The target is a tail assembly chaperone from Idiomarinaceae, or possibly one domain of it.

Target sequence: MGFKFKRVNEITWPVTADVPQDGGKTEKHDFFCRFRYITRSEFNRLQALGEEALMRHVIVGVGETKEDIDTTEKTIREVTEVPYYTSAIYQAFLKVLIGAEAKN

Starting nanobody, numbered sequentially along the chain: QVQLVESGGGSVQAGGSLRLSCAASGTTSKIHTMGWFRQAPGKEREGVAALIPFDGSTYYADSVKGRFTVSLDNAKNTVYLQMNSLKPEDTALYYCAAALYRPPDWENEDNWAYWGQGTQVTVSA

In silico complex, binder last:
């Protein structure tokens, strides 16, 4: 009996960014990012090129809800140009890779 | 900032061949996917071909499969479109495009960040 994979090609995953506010506090922004599946060998190659190269390969889209993922290049670029959004998205992707549960 | 400059357009008779070039400059290390689109008079712009430099993947519109080939010269940051067995319906303004993120739908122009000015291809019967 062969191994039966439970694998999806894309996954929509919750992301929480800590957005800096005036006065030294942060505000949470909860949203969703859709990621493309990659193999371990693809991950190793992309990470060796750098975090940015990995993100450019795996991000499919972002949205305020899991039903409204915006895949337009302009939206993705505008979000990922903001460091605390990019950092949050990267951390969420790492959880997808290791099968860690999303925090509700 | 990425700039794209197309060249190689022209007029040819049906059955002929042309090779388009697209030279990319600027922050080209940020480019994930290169592509070719075309727009015939009175029609919407449509995807023709795309190439992902990272893994060499290529994609083609059904209307050009087997006739067109997209390729890349990494040393020159130049993508090519070899167009063989040209037909009058291939007549269009051909655009080079660059996507900074992997296009979920390579044929959807909304997934592309930078565009060239276009090069005209005219195929006479």
């Amino acid at each position: 009996m062969g191994f039966k994979f439970k694998r999806v090609n894309e996954i929509t995953w919750p992301v929480t960014a800590d957005v800096p506010q005036d006065g030294g506090k942060t505000e949470k922004h909860d949203f969703f990012c859709r990621f493309r599946y990659i193999t371990r060998s693809e991950f190793n190659r992309l990470q060796a090129l750098g975090e940015e190269a990995l993100m450019r390969h795996v991000i499919v889209g972002v949205g305020e809800t899991k039903e409204d993922i915006d895949t337009t290049e302009k939206t993705i670029r505008e979000v990922t140009e903001v460091p605390y959004y990019t950092s949050a998205i990267y951390q969420a992707f790492l959880k997808v890779l290791i099968g860690a549960e999303a925090k509700n | 900032q990425v700039q794209l400059v197309e060249s190689g357009g022209g007029s040819v008779q049906a059955g002929g061949s042309l090779r388009l070039s697209c030279a990319a400059s600027g922050t080209t290390s940020k480019i994930h996917t290169m592509g070719w689109f075309r727009q015939a008079p009175g029609k919407e712009r449509e995807g023709v071909a795309a190439l992902i430099p990272f893994d060499g993947s290529t994609y083609y519109a059904d209307s050009v499969k087997g006739r067109f080939t997209v390729s890349l010269d990494n040393a020159k940051n130049t993508v090519y479109l070899q167009m063989n067995s040209l037909k009058p319906e291939d007549t269009a303004l051909y655009y080079c495009a660059a996507a900074l993120y992997r296009p979920p739908d390579w044929e959807n122009e909304d997934n592309w960040a930078y565009w060239g000015q276009g090069t005209q291809v005219t195929v006479s019967a």

All structures and changes in binding are computed, not measured.

## Variant 1: K30R

The predicted affinity of K30R is compromised relative to the starting design, which serves as the reference. In CDR1, binder K30 forms a salt bridge with target E52 and lies against the like-charged target R56. Arginine keeps the charge, but its broader head may fit this spot poorly. The variant has no reliable pose to confirm this.

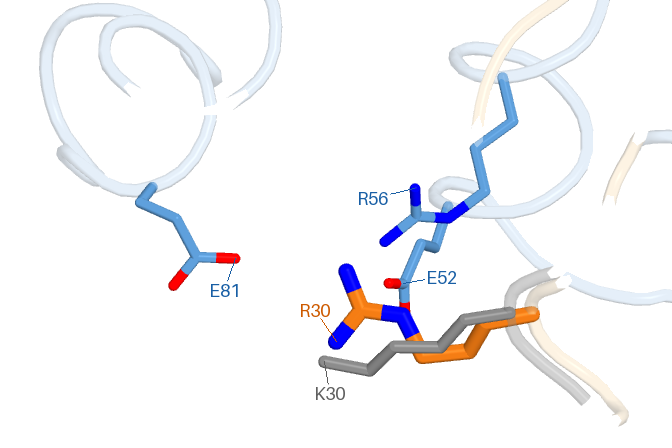
K30R overlaid on the reference pose, with the old side chain gray, the new one orange and target E52, R56 and E81 blue. Dashes in these pictures mark polar contacts in a single prediction; the text follows the consensus of the predictions, so the two can differ.

## Variant 2: F54W/Y101R

F54W/Y101R seems to diminish predicted affinity. Binder F54, in CDR2, rests on target R45, L46, L49 and H57. Binder Y101, in CDR3, contacts target M55, R56, I59, I76 and T80. Tryptophan may crowd the first patch, and arginine would bring charge to the largely nonpolar second, but their effects cannot be separated.

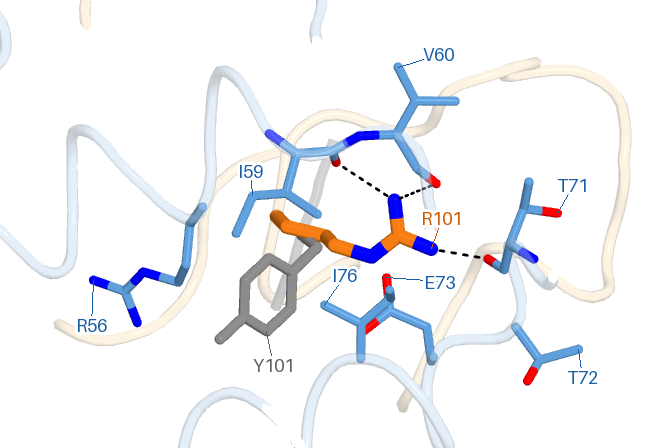
Y101R among target R56, I59, E73 and I76.

## Variant 3: L100Q/D110N

By the model's reckoning, L100Q/D110N is a weaker binder than the reference. Both CDR3 residues form hydrogen bonds through their backbone, L100 to target R56 and D110 to target E73. The new residues could in principle do the same, so these contacts do not explain the loss.

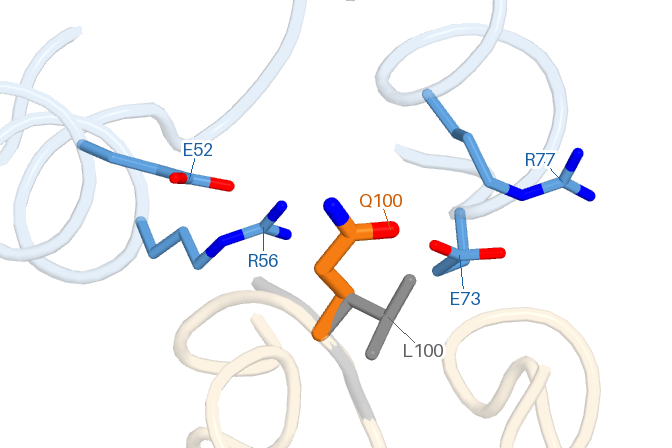
L100Q overlaid on the reference pose, near target E52, R56, E73 and R77.

## Variant 4: N111Q

The computed verdict on N111Q is reduced binding. Binder N111, in CDR3, hydrogen-bonds to the backbone of target T71, a loop residue. Glutamine carries the same amide one carbon farther out, a reach that may not suit CDR3 as it stands.

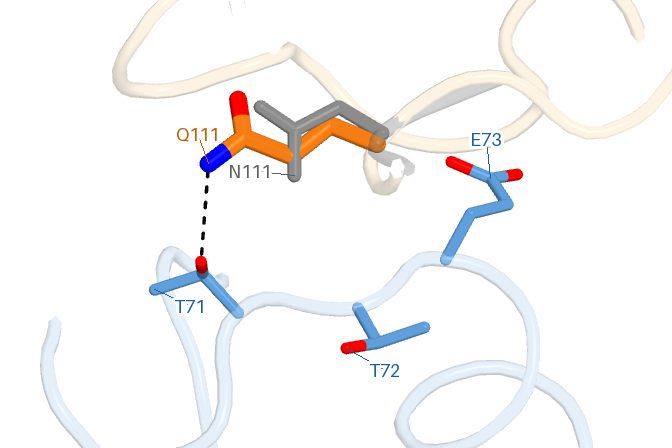
N111Q beside target T71, T72 and E73.

## Variant 5: K30Y/Y101F

Modelled affinity for K30Y/Y101F is compromised. Tyrosine cannot replace the salt bridge from binder K30 to target E52, and phenylalanine lacks the hydroxyl that links binder Y101 to target T80. With both removed together, neither can be singled out.

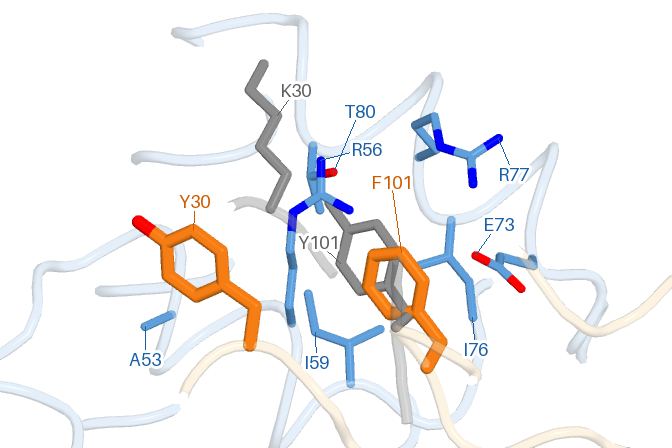
K30Y/Y101F with target A53, R56, I59, I76 and T80.

## Variant 6: R102S/N111S

R102S/N111S appears to lower computed affinity. Binder R102, in CDR3, lies along target R36 and H57 and hydrogen-bonds to the latter, while its backbone pairs with that of target R56. Serine would offer much less surface there, and at binder position 111 it may fall short of target T71. Either shortening could be responsible.

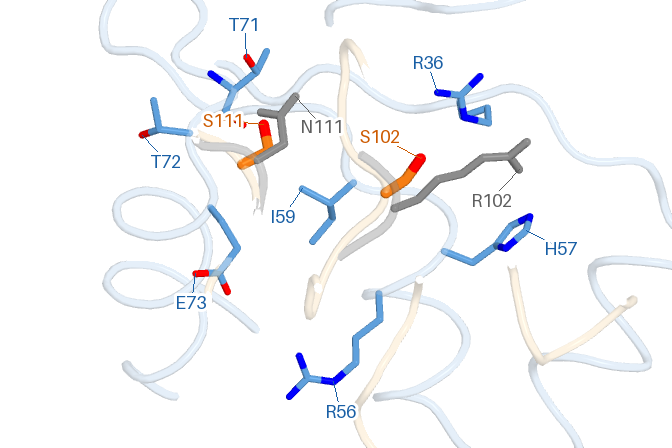
R102S/N111S overlaid on the reference pose, with target R36, R56, H57 and T71.

## Variant 7: W112K

The model rates W112K a far weaker binder than the reference. Binder W112 only grazes target E73, too little to explain such a loss. The ring may instead support the shape of its own loop, CDR3, as a flexible, charged lysine could not.

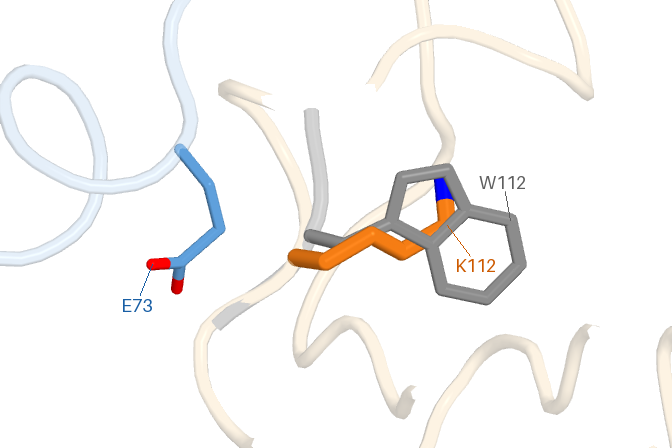
W112K overlaid on the reference pose, near target E73.

## Variant 8: L100Q

The verdict on L100Q alone is sharply reduced predicted binding, so this mutation does harm without D110N. Because binder L100 engages target R56 through its backbone, the side chain's role is probably indirect. A nonpolar leucine may hold the loop in position better than a polar glutamine.

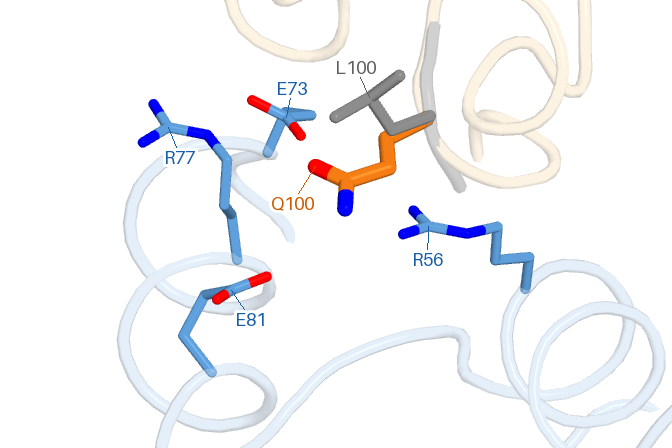
L100Q overlaid on the reference pose, near target R56, E73, R77 and E81.

## Variant 9: Y101F

Predicted affinity for Y101F is improved. The binder's ring loses its hydrogen bond to target T80 but still contacts target M55, R56, I59, I76 and T80, and adds R77. Packing thus seems to matter more here than the hydroxyl, and K30Y becomes the likelier cause of the loss in variant 5. Y101F is the new reference.

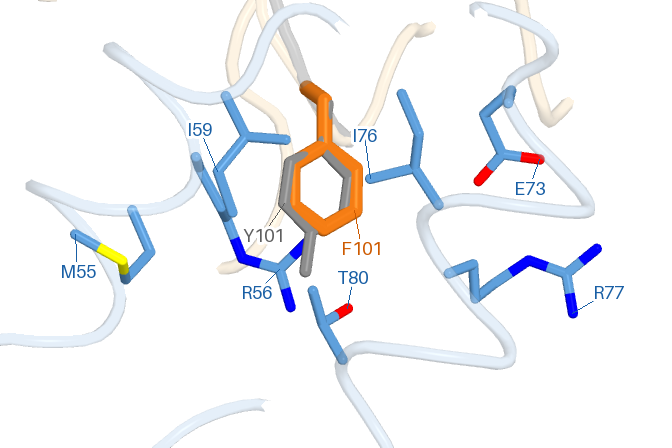
Y101F among target M55, R56, I59, I76, R77 and T80.

## Variant 10: D110E

D110E seems to leave modelled affinity intact. The backbone hydrogen bond to target E73 persists, as suits an interaction that depends little on side-chain length. The reference keeps D110.

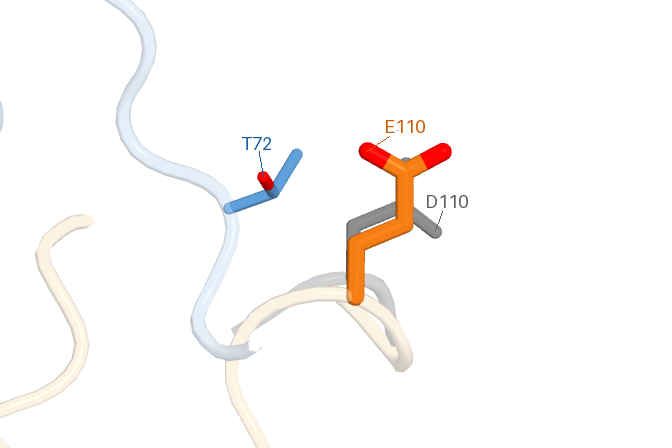
D110E beside target T72.

## Variant 11: F101M

By the model's estimate, F101M binds far more weakly than the reference, and it cannot be placed with confidence. Methionine is nonpolar too, but the site around target R56, I76 and T80 apparently prefers a broad, rigid ring to a flexible chain.

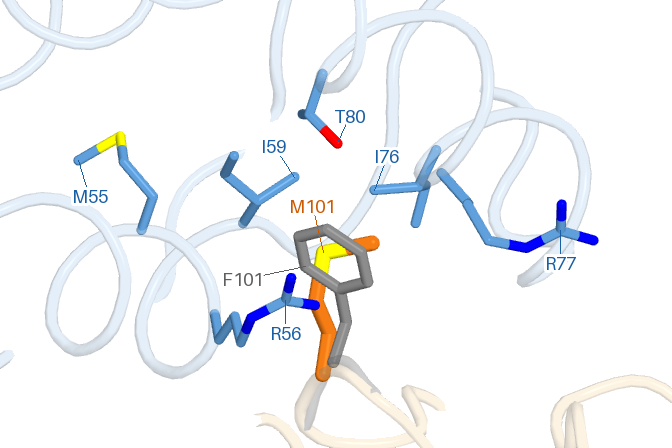
F101M overlaid on the reference pose, among target R56, I59, I76 and T80.

## Variant 12: R102Y

For R102Y, the computed verdict is improved binding. Tyrosine retains the packing against target R36 and H57 and the backbone hydrogen bond with target R56. It also removes a positive charge from beside target R36, so the gain plausibly comes from relieving repulsion while preserving contact. The reference is now Y101F/R102Y.

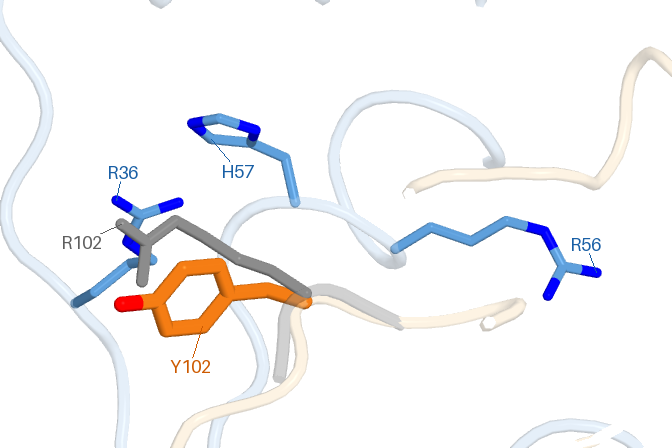
R102Y against target R36, R56 and H57.

## Variant 13: F54E/F101W

Expected affinity for F54E/F101W is severely compromised. Glutamate would put a charge against target L46 and L49, near the acidic target E42. Tryptophan may be too large for the space among target R56, I76, R77 and T80. Either mutation could account for the loss.

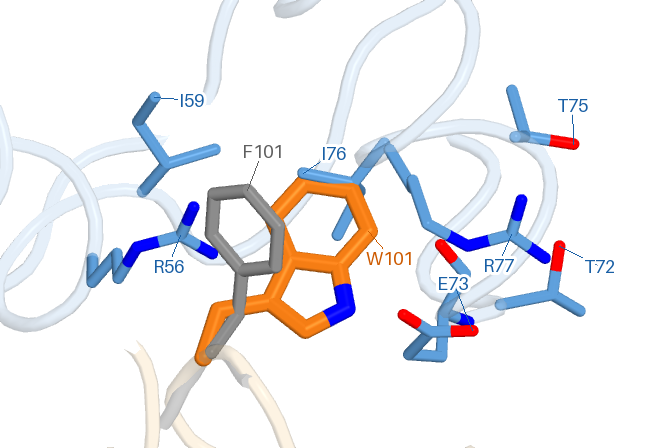
F101W overlaid on the reference pose, near target R56, I59, I76 and R77.

## Variant 14: P104S/N111Q

P104S/N111Q seems to enhance predicted affinity. In CDR3, binder P104 touches target V60 and T71, whereas serine touches only V60. Binder Q111 both packs against target T71 and hydrogen-bonds to it, replacing asparagine's bond to its backbone.

N111Q alone is unfavorable in the starting design, so its effect appears to depend on context. Removing the proline may make room for glutamine, although binder positions 101 and 102 have also changed. Both mutations join the reference.

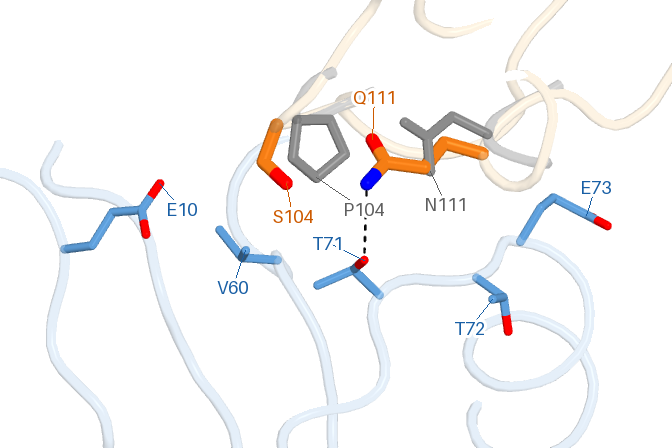
P104S/N111Q with target E10, V60, T71, T72 and E73.

## Variant 15: D110P

In the model, D110P is a much weaker binder than the reference. Binder D110 rests on target T72 and shares a backbone hydrogen bond with target E73. Proline lacks an amide hydrogen and restricts the backbone, either of which could disrupt this pairing.

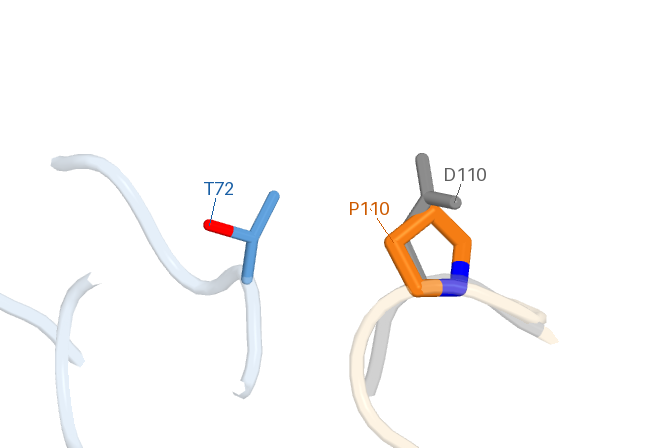
D110P overlaid on the reference pose, beside target T72.

## Variant 16: Y102F/D110E

The prediction for Y102F/D110E is greatly reduced binding. D110E is neutral in an earlier background, so suspicion falls on Y102F, though it is not tested alone. Binder Y102 contacts target R36, H57 and V60 with no evident hydrogen bond from its hydroxyl to the target, which leaves the loss unexplained.

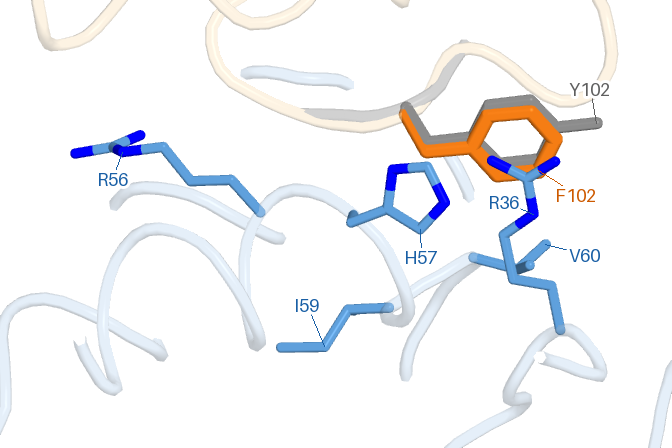
Y102F overlaid on the reference pose, near target R36, R56, H57 and V60.

## Variant 17: Q111T

Computed affinity for Q111T is badly compromised. Threonine merely brushes target T71 and E73, and is probably too short to reproduce glutamine's hydrogen bond and packing. Binder K30 regains a salt bridge with target E52 that the reference has lost, but this does not compensate.

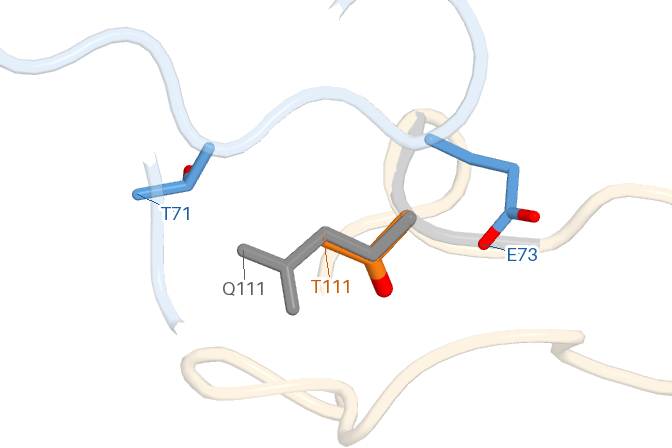
Q111T beside target T71 and E73.

## Variant 18: F101Y/D110E

F101Y/D110E appears to leave predicted affinity about the same. Binder Y101 recovers its hydrogen bond to target T80 and its contacts with target M55 and I59, but loses R77. Binder E110 keeps aspartate's contacts with target T72 and E73. Phenylalanine's advantage may therefore depend on the surrounding sequence. Neither mutation is carried forward.

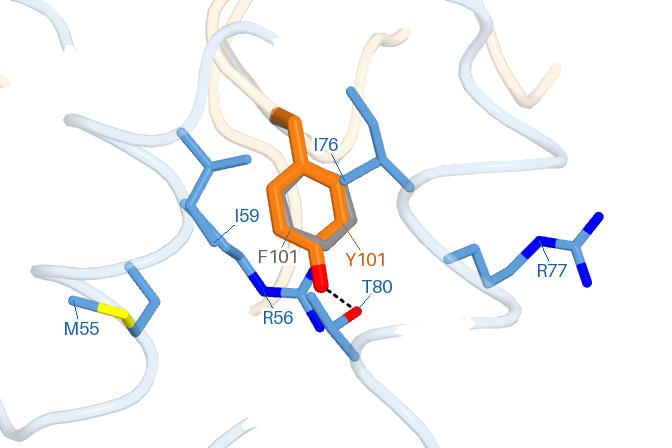
F101Y among target M55, R56, I59, I76, R77 and T80.

## What the target wants

The best design is variant 14, which carries Y101F/R102Y/P104S/N111Q. It is predicted to bind far better than the starting nanobody, with a confidently modelled interface.

Final sequence: QVQLVESGGGSVQAGGSLRLSCAASGTTSKIHTMGWFRQAPGKEREGVAALIPFDGSTYYADSVKGRFTVSLDNAKNTVYLQMNSLKPEDTALYYCAAALFYPSDWENEDQWAYWGQGTQVTVSA

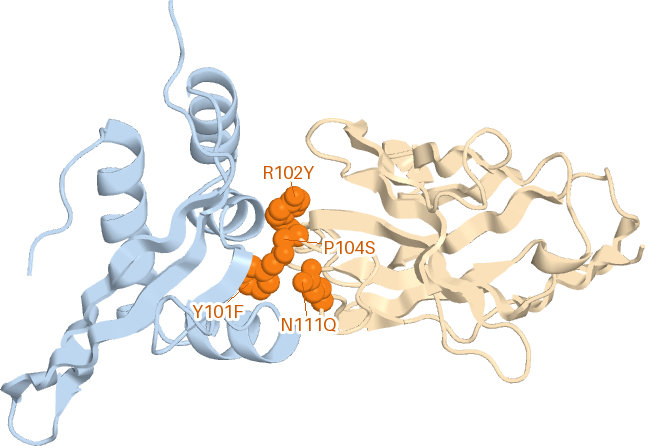
The final complex, with the target pale blue, the binder pale orange and the side chains of Y101F/R102Y/P104S/N111Q as orange spheres.

The predictions favor an interface carried mainly by CDR3, with three aromatic binder residues providing much of the packing. Position 101 suits phenylalanine, or in some settings tyrosine, against target R56, I76 and T80. Position 102 suits tyrosine, which covers target R36 and H57 without a like charge. In CDR2, F54 covers target L46 and L49, though its replacements are tested only alongside other mutations.

Along the target's T71–E73 stretch, the predictions favor binder Q111 in company with S104, and aspartate or possibly glutamate at 110 with its backbone bond intact. They also favor keeping binder K30, L100 and W112, the last two mattering more than their contacts suggest.

The mutations to avoid, each predicted to weaken binding on its own, are arginine at 30, glutamine at 100, methionine at 101, proline at 110, threonine at 111 and lysine at 112. Paired mutations also cast doubt on tyrosine at 30, charged or larger side chains at 54 and 101, and serine or phenylalanine at 102.